# Minibinder design against a Leuconostoc fallax bacteriocin immunity protein

Target, the bacteriocin immunity protein of Leuconostoc fallax: MKNKRMDAVLEAFNNAYNDPAAMAFPGIADILTKYQPKMNHTAINRSVISALGHDLHIYALLNLGKTSETVNTLIVALGRSWDQDNFAKGISLTLF

Starting binder: SRRFYVLAYVDKEEGTLRALLRDDEGSLIAMELDEKGEVRQIPINSKDPEKDKEIAKRIAKLLARTLFPLAEENEYYYVTVDVQ

Computed backbone of the complex, before any changes:
Amino acid sequence: MKNKRMDAVLEAFNNAYNDPAAMAFPGIADILTKYQPKMNHTAINRSVISALGHDLHIYALLNLGKTSETVNTLIVALGRSWDQDNFAKGISLTLF
Amino acid sequence: SRRFYVLAYVDKEEGTLRALLRDDEGSLIAMELDEKGEVRQIPINSKDPEKDKEIAKRIAKLLARTLFPLAEENEYYYVTVDVQ
Repeated sequence: MKNKRMDAVLEAFNNAYNDPAAMAFPGIADILTKYQPKMNHTAINRSVISALGHDLHIYALLNLGKTSETVNTLIVALGRSWDQDNFAKGISLTLF
Repeated sequence: SRRFYVLAYVDKEEGTLRALLRDDEGSLIAMELDEKGEVRQIPINSKDPEKDKEIAKRIAKLLARTLFPLAEENEYYYVTVDVQ
């Protein structure tokens, strides 16, 4: 099985990084530039995906999702697993 | 049933809560509960935005009831919510 998840993340990252609308948000530009050196098949790993995912989810939270479509696509591609350890230690609730 | 992975931020000083919700199906919803208890939901990536807005409103009230008494300062919480 090819590493399709990593390929999807790399593609979505490149789309956001090369999108002037995404880069017009200084906070997004800072985050994407920080991770750009690791966004290749040699350097990408779970830790990088987790850290990028954390930074982007925090940004989206604080800005109520006011990002670009390319950044939203990247957030989706990063998936739920960006912070598995923190969710495992977190609070568990049930809504009836 | 649906499971949501929630990153929440409680602002004790303002009496507000913000959250970003994700489920297993790829839904992404931002939401804010203001100091008057009013909920604003912004589906970002949702196949059924009206349903997701209703669920997000219910989750917001559950989060507020749980997290405001727990929080001692402005903090982030990781919360998993199972919707029956």

All structures and outcomes here are computed predictions, and no binding was measured.

## 1. I55M

Carrying I55M, the binder is predicted to bind about as well as the starting design, which remains the baseline. On the binder's helix, isoleucine and methionine both only graze target Leu95, so the longer hydrophobic chain adds no evident packing.

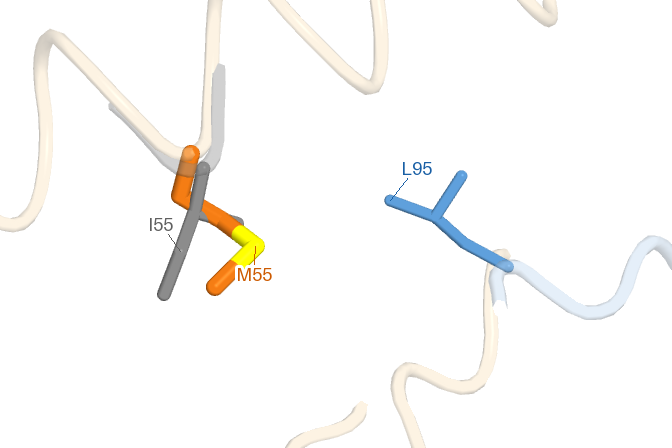
I55M beside target Leu95, with the old side chain in gray, the new one in orange and target residues in blue. Each close-up shows one of several predicted models, with close polar atoms joined by dashes; the text counts only contacts that most of the models share.

## 2. L28N and Q84K

The binder bearing L28N and Q84K is predicted to stick less well than the baseline, and both swaps are dropped. Leu28, on the binder's third strand, packs against target Ile75, which the polar asparagine hardly reaches. At the binder's tail, lysine keeps glutamine's contacts with target Thr94, Leu95 and Phe96. That points to position 28, though this variant cannot separate the swaps.

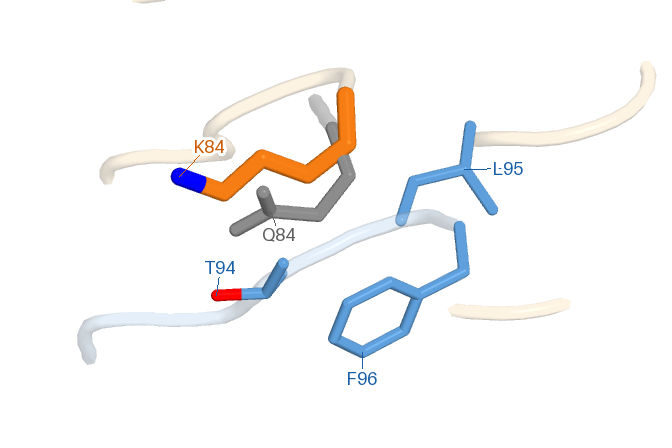
Q84K with target Thr94, Leu95 and Phe96.

## 3. M31I and R58I

Together, M31I and R58I are computed to be neutral for binding, so the baseline stands. Binder residue 31 only brushes target Leu64 in either form. On the helix, Ile58 still rests on target Leu95 but lacks arginine's hydrogen bond to the backbone of target Phe96, suggesting that this bond is dispensable.

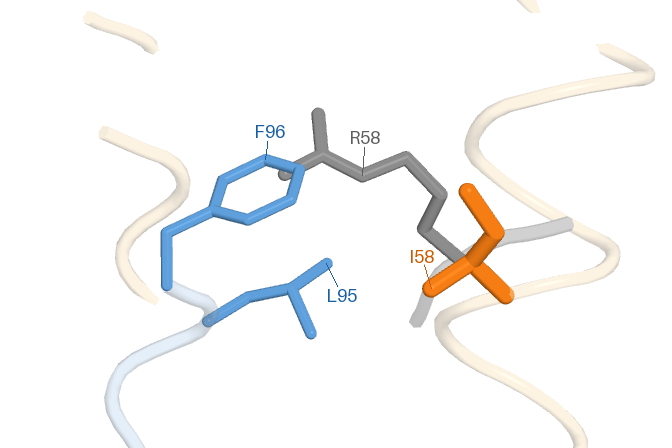
R58I with target Leu95 and Phe96.

## 4. R18K

The predicted effect of R18K is improved engagement of the target, and this variant becomes the baseline. On the binder's second strand, lysine packs against target Leu61 and Leu64 as arginine does, but in this model lacks the hydrogen bond to the target's Leu62 backbone. Binder Tyr9 gains contact with that leucine. The slimmer lysine may let its neighbors settle closer, though the contacts do not establish why.

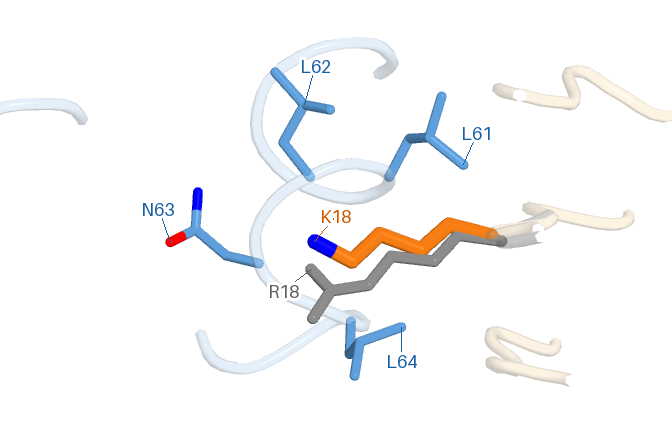
R18K with target Leu61, Leu62 and Leu64.

## 5. L7W and Y78A

Once L7W and Y78A are introduced, the modelled interaction weakens, and neither is kept. Leu7, on the binder's first strand, sits against target His57, Ile58, Leu61 and Trp82. Tryptophan retains only Leu61 of these and reaches target Asp83, Asn86 and Phe87 instead, perhaps because it is too bulky for the original site. On the fifth strand, Ala78 keeps tyrosine's target partners with much less surface. Either swap could be responsible.

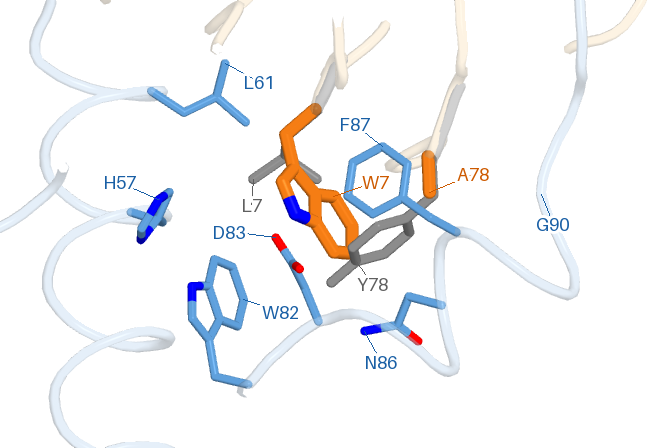
L7W and Y78A among target His57, Leu61, Trp82, Asn86 and Phe87.

## 6. T66I

Next to the baseline, the T66I variant is expected to bind about equally well, and it is not adopted. Both branched side chains pack from the binder's helix onto target Leu93, so threonine's hydroxyl appears unnecessary and extra hydrophobicity brings no clear gain.

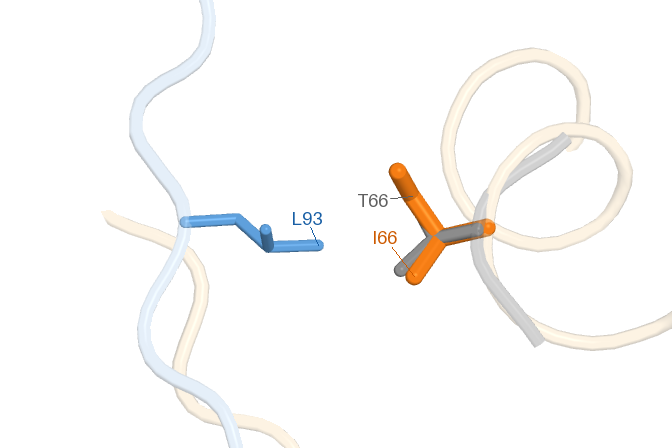
T66I beside target Leu93.

## 7. L28N

Carrying L28N alone, the binder is impaired in predicted binding, and the baseline keeps leucine. Binder Leu28 lies against Asn72 and Ile75 on a target helix, whereas asparagine merely skims target Val76. Binder Leu20 also loses target Ala60. A short polar amide seems a poor cover for this patch, and could account for variant 2 as well.

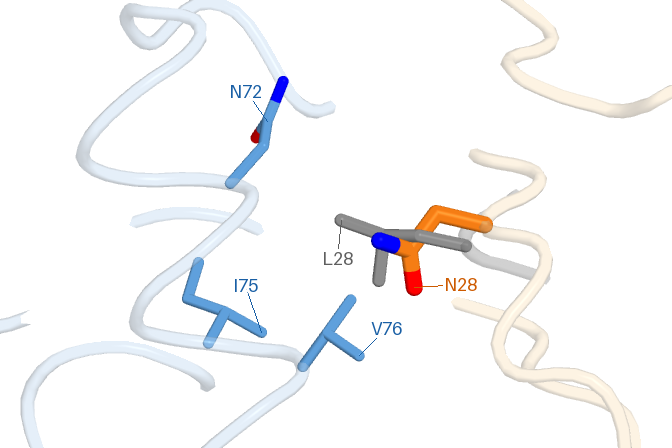
L28N with target Asn72, Ile75 and Val76.

## 8. L67F and Y78P

With L67F and Y78P, the binder is predicted to hold the target less well than the baseline, so both are discarded. Phe67 on the binder's helix packs on target Ile91, which leucine scarcely reaches, while binder Tyr77 loses that contact. Pro78 keeps its backbone bond to target Ile91 and still touches target Asn86 and Phe87. However, proline lacks both an aromatic ring and a backbone NH, a plausible handicap in a pairing strand, though its effect is not isolated.

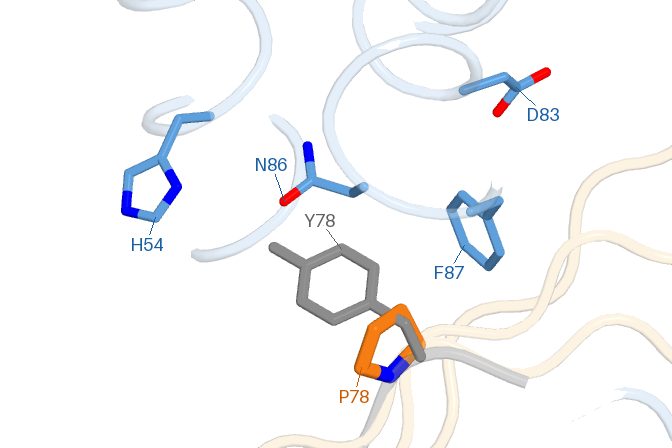
Y78P with target Asp83, Asn86 and Phe87.

## 9. E32V and V79Y

The computed verdict on E32V with V79Y is destabilizing for binding, and the baseline is unchanged. Binder Val32 meets target Leu64 as glutamate does. On the fifth strand, Tyr79 keeps valine's partners, target Ile91 and Leu93, but binder Tyr77 and Thr66 lose their respective contacts with them. The large ring may crowd its neighbors, although a role for E32V is not excluded.

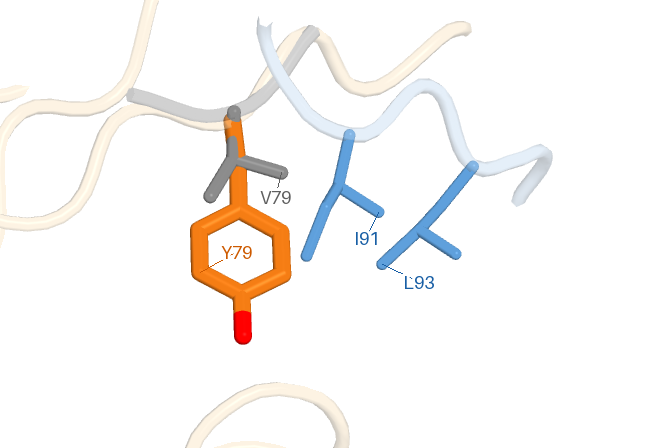
V79Y with target Ile91 and Leu93.

## 10. Y5R and L70T

Y5R and L70T leave predicted target engagement comparable to the baseline, and the pair is not kept. On the binder's first strand, Arg5 preserves tyrosine's contact with target Phe87 and reaches target Asp83, without forming a salt bridge. On the helix, Thr70 gives up leucine's faint contact with target Ile91. Both swaps may be harmless, or their effects may cancel.

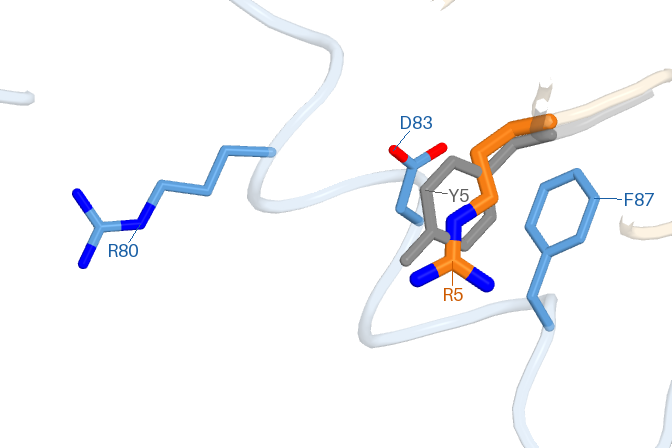
Y5R with target Arg80, Asp83 and Phe87.

## 11. Y5R and L7Y

Once Y5R and L7Y are introduced, the predicted interaction strengthens, and both enter the baseline. Binder Arg5 now forms a salt bridge with target Asp83. Binder Tyr7 keeps leucine's partners, target His57, Ile58, Leu61 and Trp82, and its ring may fill that site more fully. Binder Tyr78 also gains a hydrogen bond to target Asn86. Given variant 10, the tyrosine swap probably matters, alone or in concert with arginine.

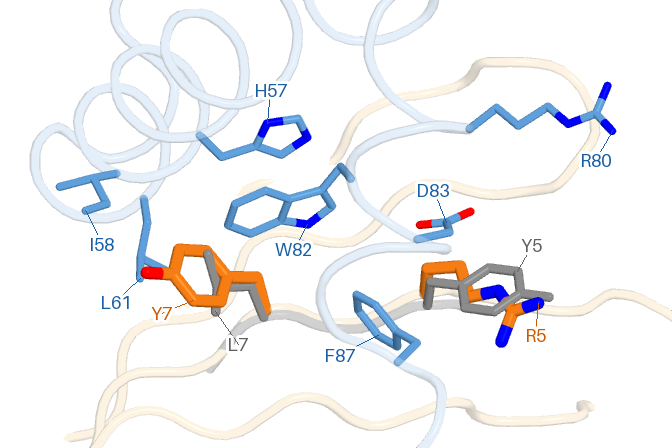
L7Y and Y5R with target His57, Ile58, Leu61, Trp82, Asp83 and Phe87.

## 12. Y7E and L28F

Next to the baseline, the variant with Y7E and L28F is predicted to bind far worse, and it is discarded. Binder Glu7 hydrogen-bonds to target His57 but loses all of tyrosine's packing, bringing a charge to a largely hydrophobic site. Binder Phe28 keeps target Ile75 and trades target Asn72 for Val76. The lost packing at position 7 is a likely cause, but phenylalanine may share the cost.

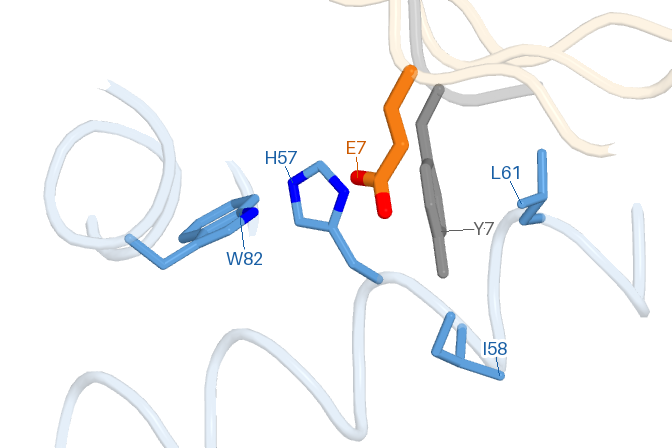
Y7E with target His57, Ile58, Leu61 and Trp82.

## 13. Y7L and T66S

Carrying Y7L and T66S, the binder is computed to bind less well, so the baseline holds. Binder Leu7 touches the same target residues as tyrosine, and Ser66 still meets target Leu93, but both are smaller than what they replace. Binder Arg5 loses its salt bridge to target Asp83. This fits the idea that Tyr7 and Arg5 work together, although serine could contribute too.

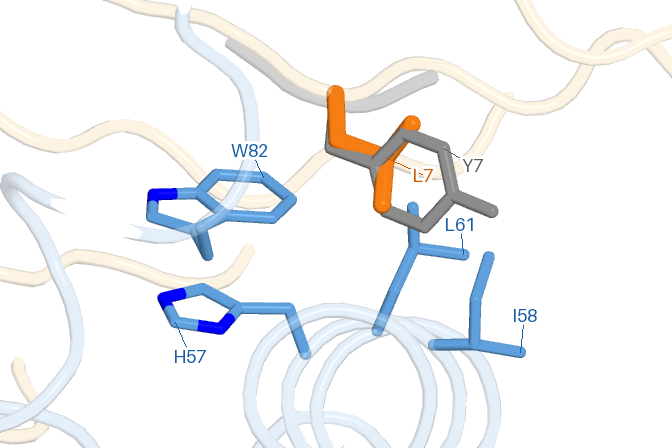
Y7L with target His57, Ile58, Leu61 and Trp82.

## 14. L28F and L62E

The binder bearing L28F and L62E is predicted to stick far less well than the baseline, and neither swap is retained. Binder Phe28 adds target Val76 to leucine's contacts. On the binder's helix, Glu62 still lies against target Leu93 and Leu95, placing a carboxylate where it probably sheds water with no polar partner in return. Yet L28F also accompanies the large predicted drop in variant 12, so both swaps are suspect.

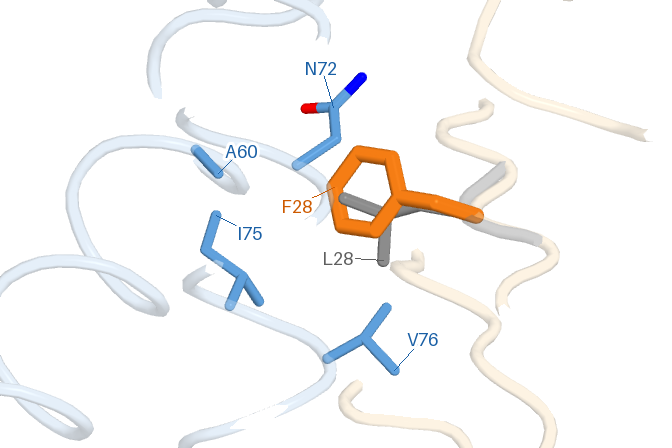
L28F with target Asn72, Ile75 and Val76.

## 15. E32M and P43F

E32M with P43F is modelled as stabilizing for binding, and this variant becomes the baseline. Binder Met32 packs on target Leu64, which glutamate by now only grazes. On the binder's fourth strand, Phe43 lies on target Gly65, whereas proline contacts Leu64. Hydrophobic cover plausibly suits this target loop, since glycine leaves room for a ring, but the credit cannot be divided. The predicted gain comes despite the loss of binder Arg5's salt bridge.

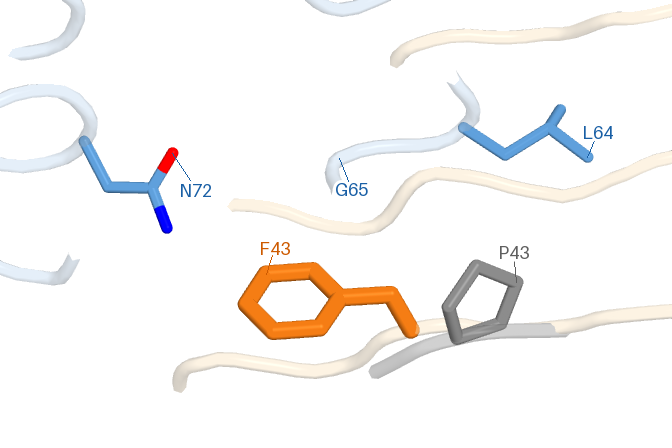
P43F with target Leu64, Gly65 and Asn72.

## 16. I55V and V79L

I55V and V79L sharply reduce predicted engagement relative to the baseline, and both are dropped. Binder Val55 loses isoleucine's marginal contact with target Leu95. Binder Leu79 still packs on target Ile91 and Leu93, while binder Tyr7 loses target His57. These small changes do not explain so large a drop. With variant 9, the result hints that position 79 suits compact, strand-favoring valine, though neither variant isolates it.

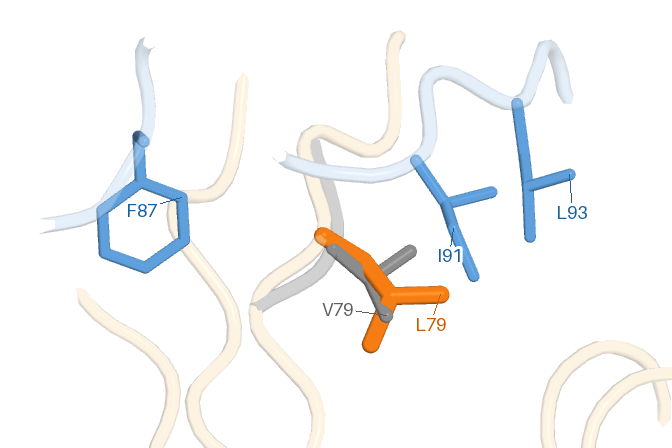
V79L with target Phe87, Ile91 and Leu93.

## 17. Y78F and T80S

Once Y78F and T80S are introduced, the predicted interaction is essentially unaltered, and the baseline stays. Binder Phe78 loses the hydrogen bond to target Asn86 but keeps the packing on target Trp82, Asn86 and Phe87. Binder Ser80 preserves threonine's backbone bonds to target Ile91 and Leu93. The ring and the strand pairing appear to matter more than the deleted hydroxyl and methyl.

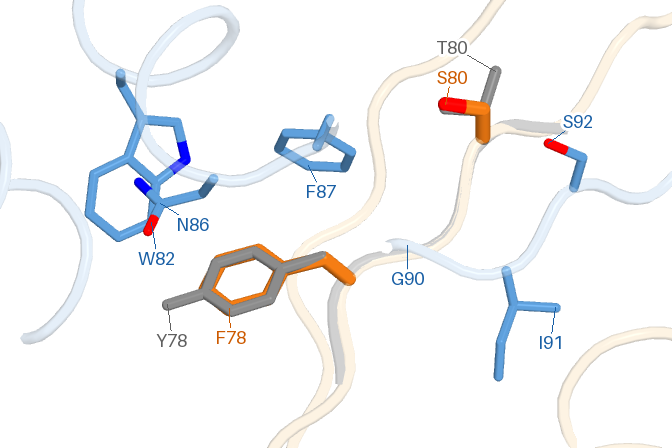
Y78F and T80S with target Trp82, Asn86, Phe87 and Ile91.

## 18. R5F and Y7N

Next to the baseline, the variant with R5F and Y7N is expected to bind worse, and it is not kept. Binder Phe5 touches target Asp83, with no charge to complement it, and loses target Phe87. Binder Asn7 packs on and hydrogen-bonds to target Trp82 but leaves target His57, Ile58 and Leu61. As in variant 12, a polar bond seems a poor trade for broad packing, though R5F may add to the loss.

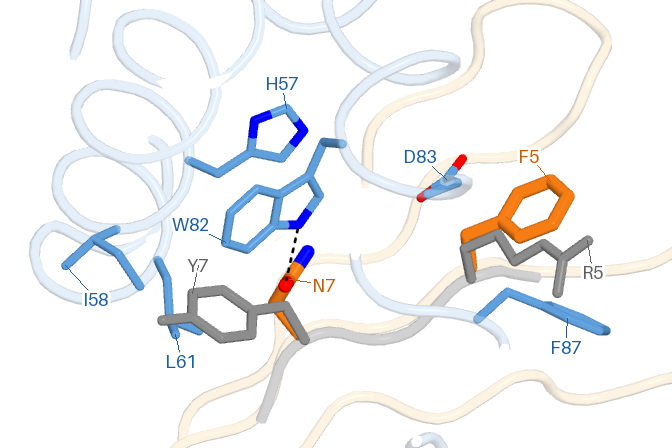
Y7N and R5F with target His57, Ile58, Leu61, Trp82, Asp83 and Phe87.

## 19. A30V and V81A

Carrying A30V and V81A, the binder is severely impaired in predicted binding, and both are rejected. On the third strand, Val30 extends alanine's contact with target Leu64 to target Leu61 and Gly65, while nearby binder Leu28 loses target Ile75. Ala81 gives up valine's light touch on target Leu95, and binder Val83 loses that residue too. Valine may wedge the surfaces apart, or alanine may loosen the fifth strand.

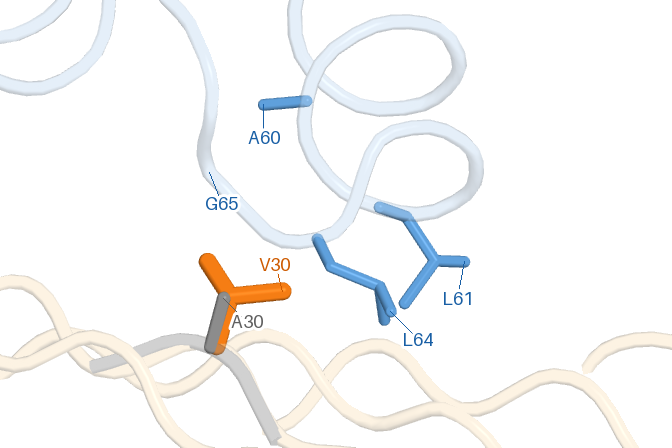
A30V with target Ala60, Leu61, Leu64 and Gly65.

## The final design

The best design is variant 15, which carries Y5R, L7Y, R18K, E32M and P43F. It is predicted to bind far better than the starting binder, with a confidently modelled interface.

Final binder: SRRFRVYAYVDKEEGTLKALLRDDEGSLIAMMLDEKGEVRQIFINSKDPEKDKEIAKRIAKLLARTLFPLAEENEYYYVTVDVQ

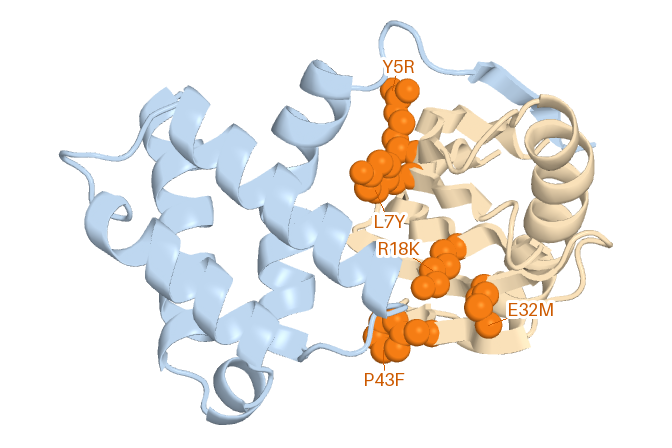
The final complex, with the target in pale blue, the binder in pale orange and side chains that differ from the start as orange spheres.

## What the target wants from a binder

The predictions favor a binder strand that pairs through its backbone with target Ile91, Leu93 and Leu95, here using binder residues 78, 80, 82 and 84. Binder Val79, Val83, Leu62 and Thr66 cover those target side chains, and an aromatic ring at binder position 78 lies against target Trp82, Asn86 and Phe87.

On the target's helices, the models prefer binder Tyr7 against His57, Ile58, Leu61 and Trp82, with binder Arg5 near Asp83 and Phe87. Binder Leu20 covers target His57, Ala60 and Leu61, and binder Leu28 meets target Asn72 and Ile75. Around the target's Leu64 and Gly65 loop, the favored binder residues are Lys18, a small Ala30, and hydrophobic Met32 and Phe43.

The predictions argue against asparagine at binder position 28. Less certainly, because these swaps come in pairs, they disfavor glutamate, asparagine or tryptophan at 7, phenylalanine at 28, charge at 62, alanine or proline at 78, extra bulk at 30 or 79, and alanine at 81. Overall, well-fitted hydrophobic packing appears to count for more than any single side-chain hydrogen bond.